Student: An arginine stands out on one helix of this site, a long charged side chain just a turn away from a greasy leucine. The target is a STAS/SEC14 domain-containing protein from Pseudomonadota, with this sequence: MPAEILYRKDPEGLVFIYTGDVIGADIIGVNDKIADQKDCTYQISDFSRANSIKITPKELHRIAIQDCSIPEQYKLEKMAIIGNKAKYARLVDLYYTFAEIWVGKQRQYETRTFDTIEEANEWIGLK

The starting design is a minibinder of 63 residues: DIDEILSKLSLEDYKSDSKPGFSKGQTEKRFYFKDVDGEDYVLIIKLDKNRKPTIAVKPASEQ

The predicted pose of the binder on its target:
């Protein structure tokens, strides 16, 4: 299912809320639809309400390319991924291997994973 | 073609405690997946002497 996309202000940011049975195509599609994001200083991808997350390695490679293609002139500083860290640790490890090693493109923003939205908000500096 | 190589892997993922990137002296990472029939496959990412990555997929039973 496509994610709900929420635009926040003060500071500007994007929140993606995934529900149901999430596949890699859903994430790829959300990334393709983001339009006016140049001033957003953070993104939050919240999978905590998803029933399942099933991303093939091919889809994960495509997601890593999308993330590495975010223009350097955009103001993005922090990307938070919310979900069950222990359950998806291997998936996250492969994502970072694709993004940082295989694609290898230096990104101007930091990506970090969290179990809860509260942890992510604290890291980003939201109240 | 990396997309063709990756197309062999299933939707299943495995639990891991690996850290991002390659540790000092590490030249290889292995990721284990299942295909649609439940057979185990390994995705292998290696660094050559110039730290350029190469990738392969093979049945896990061949290790």
């Amino acid at each position: 299912m496509p994610a709900e996309i929420l635009y926040r202000k003060d500071p500007e940011g994007l929140v993606f809320i995934y529900t149901g049975d999430v596949i890699g195509a859903d994430i790829i599609g959300v990334n393709d639809k983001i339009a006016d994001q140049k001033d957003c200083t953070y993104q939050i991808s919240d999978f905590s309400r998803a029933n399942s997350i099933k991303i093939t390695p091919k889809e994960l490679h495509r997601i890593a390319i999308q993330d590495c293609s975010i223009p350097e002139q955009y103001k993005l500083e922090k990307m938070a991924i919310i979900g069950n860290k222990a359950k998806y640790a291997r998936l996250v490890d492969l994502y970072y291997t694709f993004a940082e090693i295989w694609v290898g493109k230096q990104r101007q923003y930091e990506t970090r994973t969290f179990d809860t939205i509260e942890e992510a908000n604290e890291w980003i500096g939201l109240k | 073609d990396i997309d063709e190589i990756l197309s062999k892997l299933s939707l299943e993922d495995y639990k891991s405690d690996s850290k991002p990137g390659f540790s000092k002296g590490q030249t290889e990472k292995r990721f284990y997946f299942k295909d649609v029939d439940g057979e185990d496959y390994v995705l292998i990412i290696k660094l050559d002497k110039n730290r350029k990555p190469t990738i392969a997929v093979k049945p896990a039973s061949e290790q």

How do the two meet?

Tutor: All structures and outcomes here are computed rather than measured, with binding judged by how a structure prediction model rates each interface. The binder's first helix lies against target P57, K58 and H61, while its strands cover the target helix bearing D93, L94, T97 and I101. Your arginine, R90, belongs to that same helix.

Student: What happens with F22Y+F31N+L43M in the binder?

Tutor: It scores below the starting design. Originally, loop residue F22 touches target I101, while on the strands F31 covers target D93, L94 and T97, and L43 meets L94. The variant has no reliable placement. Polar asparagine may cover that helix poorly, but the substitutions cannot be separated.

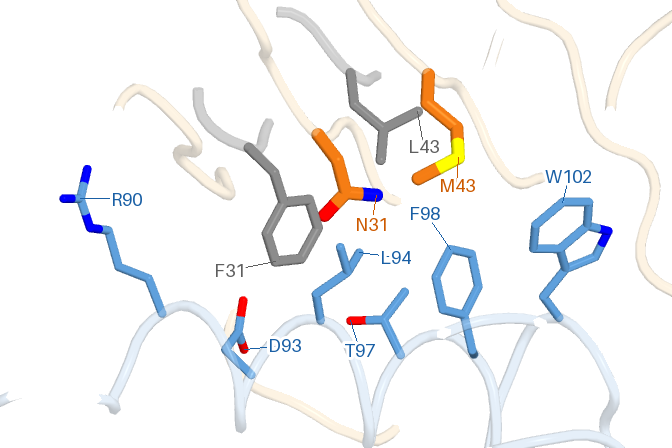
F31N+L43M near target D93, L94 and T97, with old side chains gray, new ones orange and target residues blue. Throughout, dashed lines are the polar contacts of just the one model drawn; the text goes by what most predictions agree on, which may be fewer bonds.

Student: What about Y14E?

Tutor: Predicted affinity is about the same, so the starting design stays. The loop tyrosine only grazes target R90, whereas glutamate rests against it, and the backbone of binder Y32 gains a hydrogen bond to R90. Binder I2, L6 and L11 lose contacts, perhaps offsetting those gains.

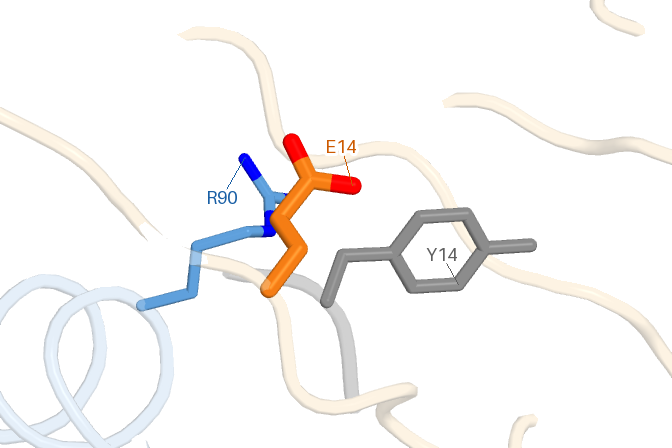
Y14E beside target R90.

Student: And K29Q+F31L+L43F?

Tutor: The modelled interaction gets weaker. Strand residue K29 forms a salt bridge with target D93, which neutral glutamine cannot keep, and both side chains changed over target L94 differ in size. Either effect could matter, but the new arrangement is too uncertain to tell.

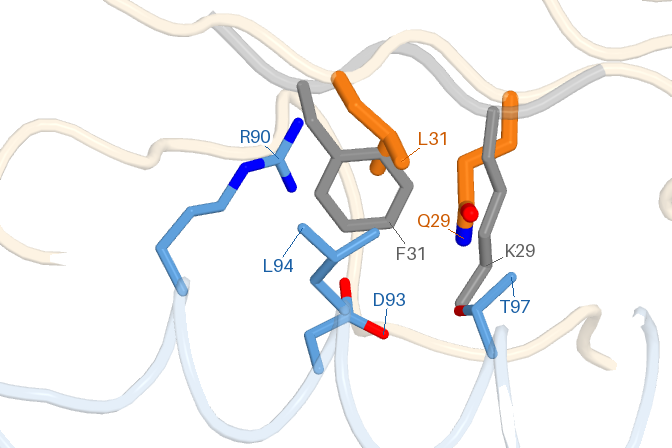
K29Q+F31L laid onto the earlier design's pose, with target R90, D93, L94 and T97.

Student: How does R30Q+Y32L+L43I fare?

Tutor: It is predicted to bind more weakly, with no dependable pose. Of these strand residues, only L43 steadily touches the target, at L94. Isoleucine branches closer to the backbone and might fit there differently, or the other substitutions might disturb the binder's own sheet.

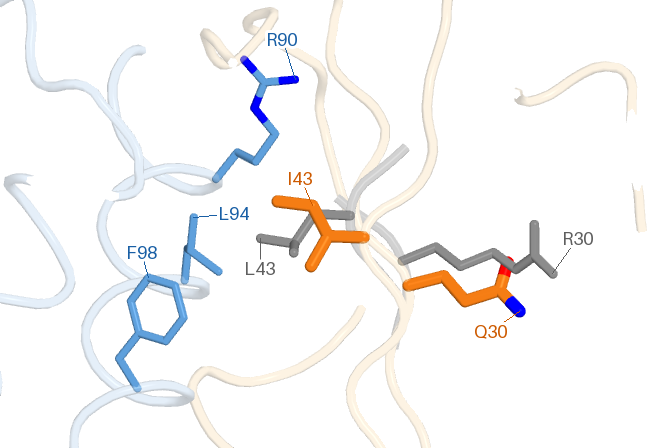
R30Q+L43I with target R90, L94 and F98.

Student: What does E12R+F31M+F33L do?

Tutor: Predicted affinity decreases, and the binder's position becomes uncertain. Loop residue E12 pairs with target K54, so arginine would replace attraction with repulsion. The first strand also gives up the rings that meet target L94. Both are plausible costs.

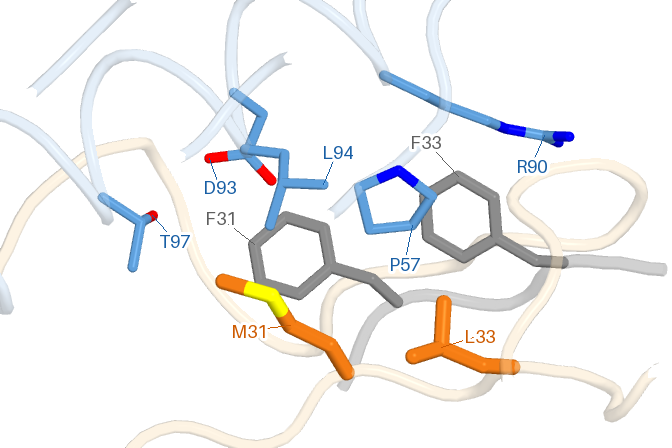
F31M+F33L near target P57, D93, L94 and T97.

Student: And L6F+F31M+I55Y?

Tutor: This variant scores below the start. On the binder's helix, L6 nestles among target P57, K58, H61 and F98, and on its third strand, I55 meets target W102. Larger rings may crowd these spots while F31M removes a flat packing surface, though there is no trustworthy pose to check.

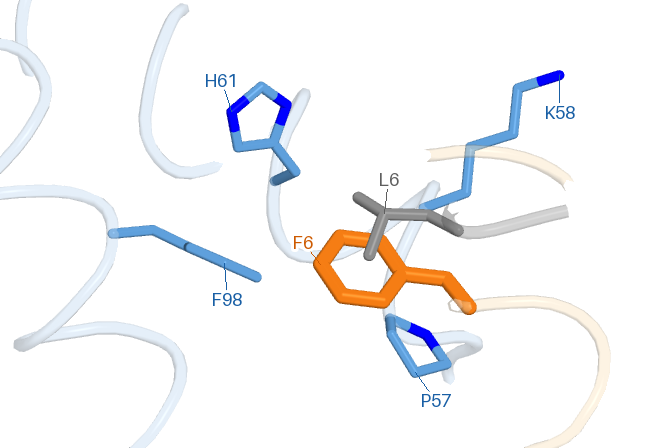
L6F among target P57, K58, H61 and F98.

Student: What comes of D3E+L11M+F33S?

Tutor: It is predicted to bind more tightly and becomes the best design so far. On the helix, D3 touches target K58, while the longer E3 reaches a salt bridge with target R62. In the loop, flexible M11 extends leucine's contact with target T56 to target K54, I55 and L91. S33 gives up phenylalanine's contacts with target P57 and L94, so the gain need not come from every substitution.

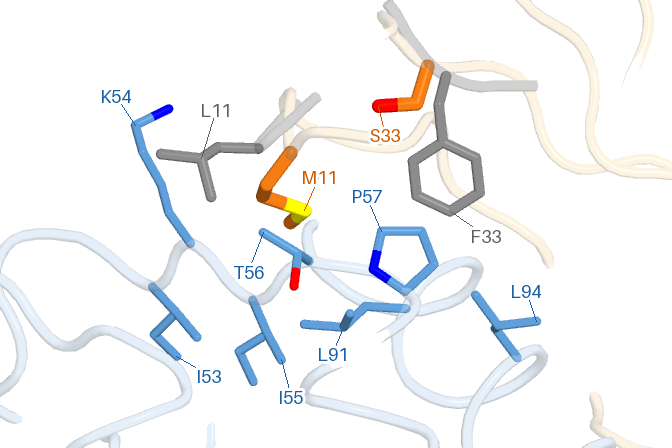
L11M+F33S with target K54, I55, T56, P57, L91 and L94.

Student: On that design, what does L6F do alone?

Tutor: It is predicted to destabilize the complex, and the model no longer settles on a placement. Here the substitution is isolated. I infer that the space among target P57, K58, H61 and F98 suits leucine better than a broad, rigid ring.

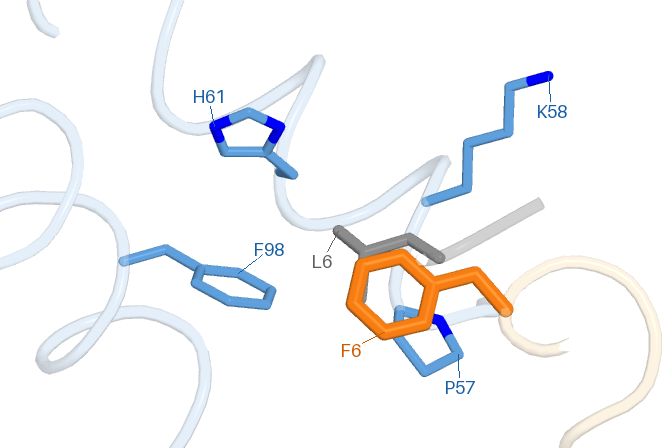
L6F beside target P57, K58, H61 and F98.

Student: How about L9F+M11F+T54A?

Tutor: The modelled interaction weakens, leaving the new contacts unclear. Beforehand, loop residue L9 rests on target P57, and strand residue T54 only brushes target W102. Phenylalanine might not follow M11's path between target I55 and L91, but this variant cannot assign blame.

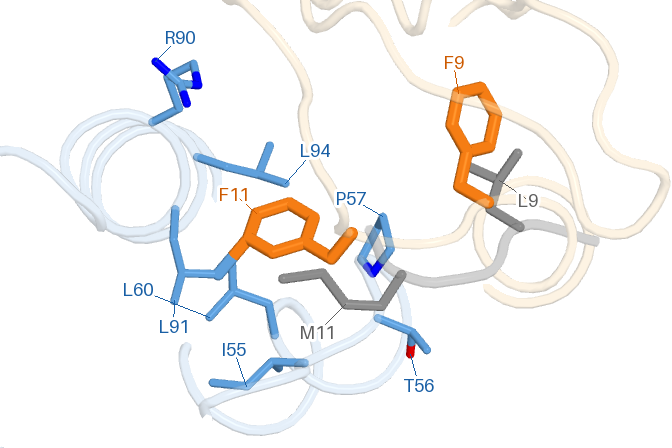
L9F+M11F near target I55, T56, P57 and L91.

Student: And D17L+F22S+R30D?

Tutor: It scores below the best design so far and has no clear docking position. Binder D17 and R30 lack steady target contacts, whereas F22 lies against target I101. Small, polar serine would probably lose that hydrophobic contact, although the charge changes could also contribute.

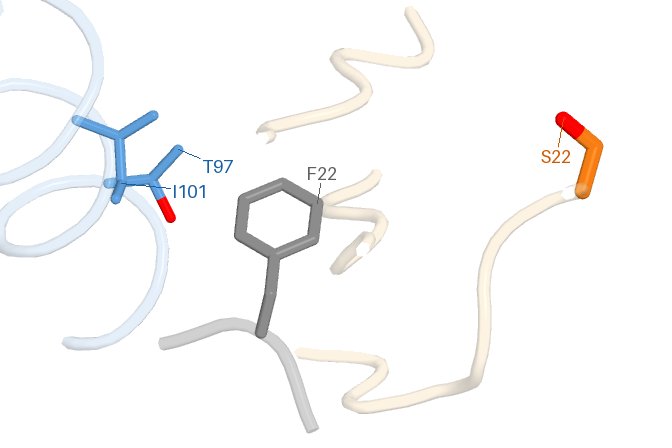
F22S laid onto the earlier design's pose, with target T97 and I101.

Student: What does K15E do?

Tutor: Predicted affinity is essentially unchanged, and the substitution is not kept. The loop lysine only skims target R90, and glutamate finds no steady partner, so the reversed charge seems to have little to act on here.

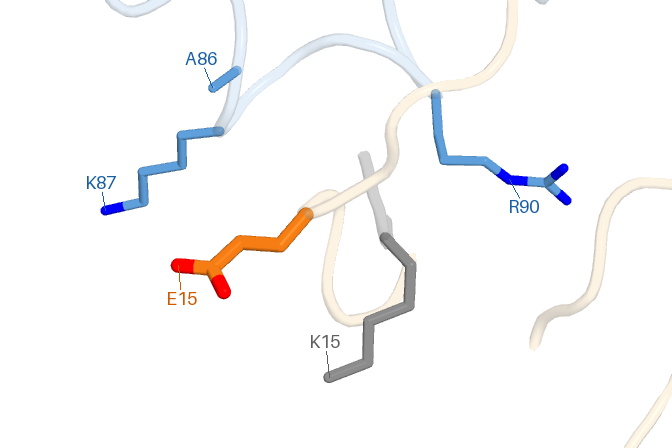
K15E with target A86, K87 and R90.

Student: And S10T?

Tutor: It scores level with the best design so far, which stays. Serine and threonine both sit in the loop at the fringe of target P57, so the added methyl group gains nothing evident. Binder M11 loses contact with target T56 without apparent cost.

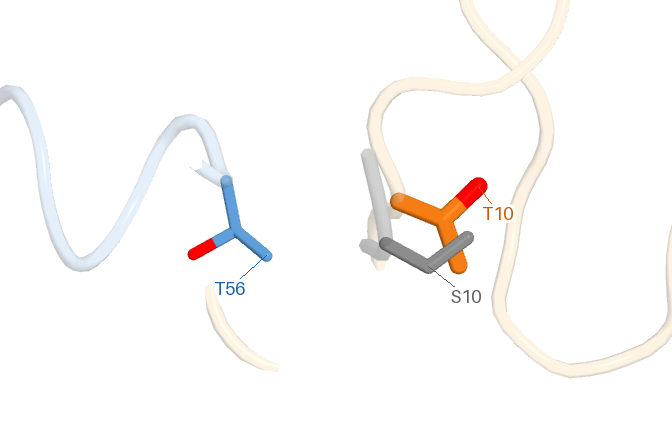
S10T near target T56.

Student: What happens with I45R?

Tutor: Predicted affinity decreases sharply, and no credible pose remains. I45, on the second strand, presses against target T97, amid hydrophobic L94, F98 and I101. Burying a long, charged arginine there probably costs both fit and favorable contact with water.

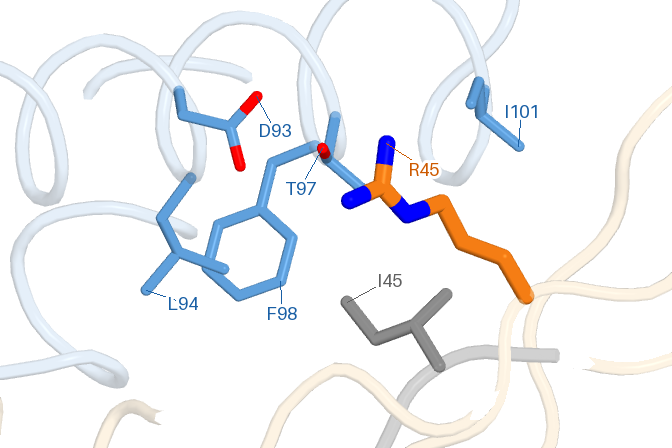
I45R with target D93, L94, T97, F98 and I101.

Student: How does D13E compare?

Tutor: The modelled interaction holds steady, and aspartate stays. Neither acid makes a lasting target contact from this loop position, so the extra length appears to bring nothing.

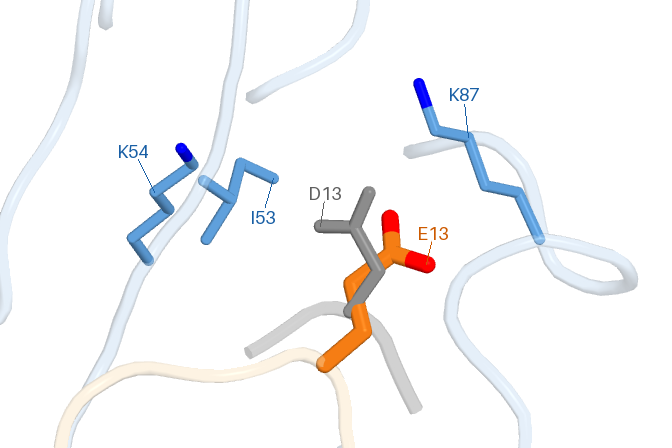
D13E near target I53, K54 and K87.

Student: What about S10T+Y14E+S33L?

Tutor: Together they are predicted to stabilize the complex, and all are carried forward. L33 restores the strand's contact with target P57. Position 14 trades tyrosine's packing against target L91 and L94 for glutamate against R90, while T10 stays peripheral. Binder M11 now also meets target R90, and D13 reaches target K87 and Y88, although the binder's helix loses some packing. S10T and Y14E each make little difference alone, the latter on the starting design, so L33 or the combination may be responsible.

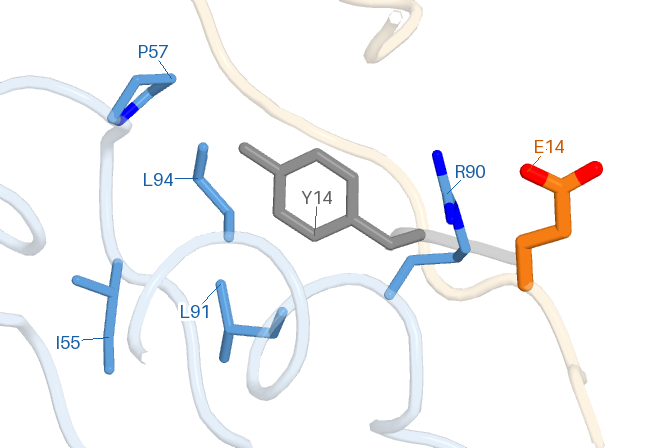
Y14E with target R90, L91 and L94.

Student: And L33F?

Tutor: That variant is predicted to bind more weakly, so leucine stays. Phenylalanine keeps target P57 and adds R90 and L94, but binder M11 loses those same added partners, and D13 loses target K87. Despite some gains elsewhere, the ring may compete with the loop for space. A residue can touch more of the target without helping the whole binder.

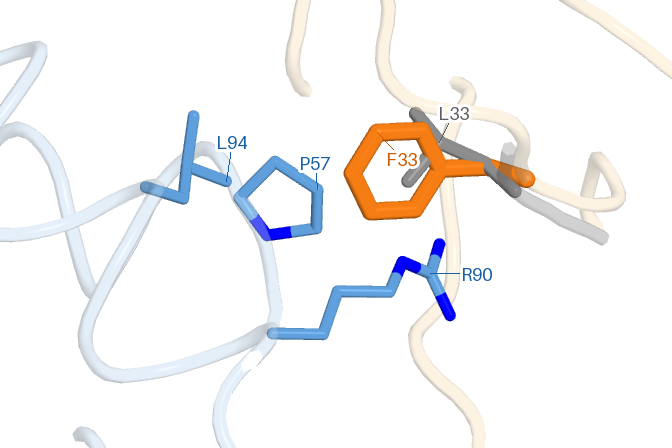
L33F beside target P57, R90 and L94.

Student: What does K15E do on the present design?

Tutor: Predicted affinity increases, making this the best design so far. Lysine only grazes target A86, whereas glutamate settles against it. A negative charge may suit the neighborhood of target K87 and R90. Since the same substitution is neutral on the earlier design, its benefit probably depends on how the altered loop sits.

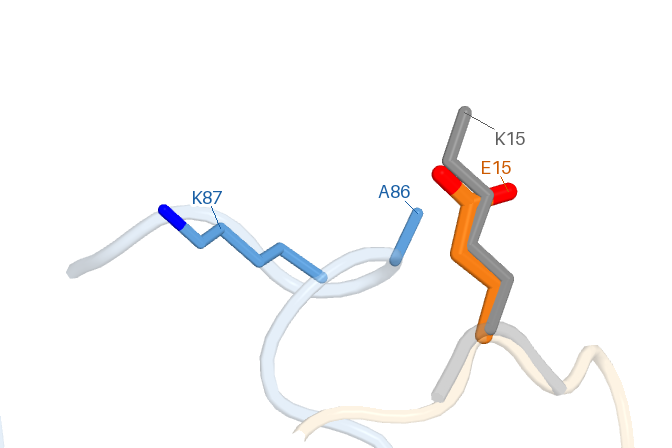
K15E beside target A86 and K87.

Student: How does E3N+M11K+S16E fare?

Tutor: It scores far below the best design so far and cannot be placed reliably. Before the change, E3 hydrogen-bonds to target H61, M11 lies against target R90, L91 and L94, and loop residue S16 is marginal. Lysine at 11 would bring positive charge to an arginine and a pair of leucines, a plausible penalty, though not an isolated one.

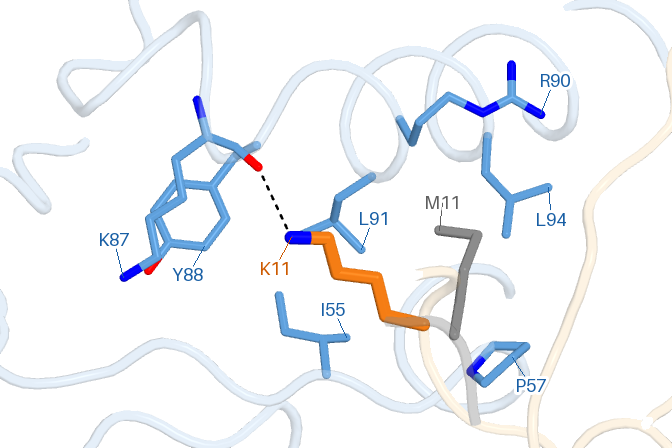
M11K with target P57, R90, L91 and L94.

Student: And L9F alone?

Tutor: The modelled interaction gets stronger, and the substitution is kept. Both side chains merely brush target T56 and P57, so their own contacts do not explain it. Elsewhere, binder L6 gains target H61 and S16 gains target R90, while L33 loses target P57, suggesting an indirect adjustment of the fit.

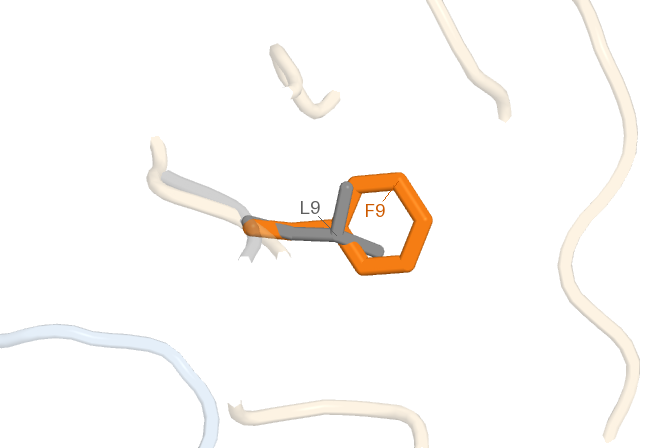
L9F, with no target residue close enough to be drawn.

Student: Which design is best overall?

Tutor: That one, which carries D3E+L9F+S10T+L11M+Y14E+K15E+F33L relative to the start. It scores far above the starting design, and its interface is confidently predicted. Its sequence is: DIEEILSKFTMEDEESDSKPGFSKGQTEKRFYLKDVDGEDYVLIIKLDKNRKPTIAVKPASEQ

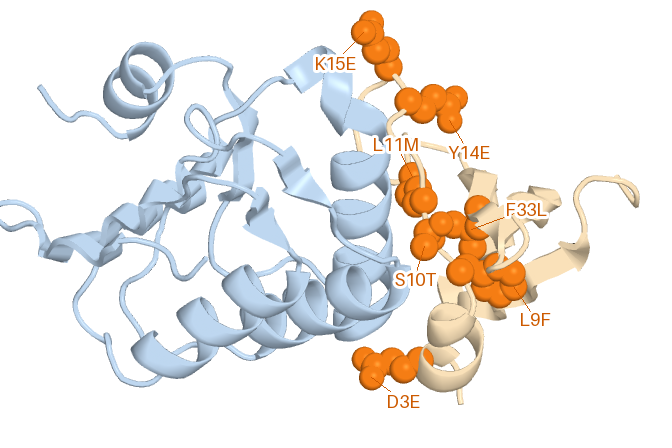
The whole final complex, with the target pale blue, the binder pale orange and side chains that differ from the start as orange spheres.

Student: So what does this target want from a binder?

Tutor: The predictions favor hydrophobic strand residues, here F31, L43, I45, P53 and I55, over target L94, T97, F98 and I101. Beside them, binder K29 pairs with target D93, and the loop from P20 to F22 adds packing and backbone hydrogen bonds. On the binder's helix, they favor leucine at 6, against target P57, K58, H61 and F98, while glutamate at 3 reaches target H61 and R62.

They also favor a loop with flexible, nonpolar M11 against target P57, R90 and L91, followed by acidic D13, E14 and E15 along target A86, K87, Y88 and R90. The support for E3, M11 and E14 comes from combined substitutions. Single substitutions favor glutamate at 15, phenylalanine at 9 and leucine over phenylalanine at 33, at least in these surroundings.

What the predictions disfavor most clearly is arginine at 45, and phenylalanine at 6 also costs predicted affinity. Replacing F22, F31 or L43, or putting lysine at 11, looks risky too, though that evidence comes only from variants with several substitutions.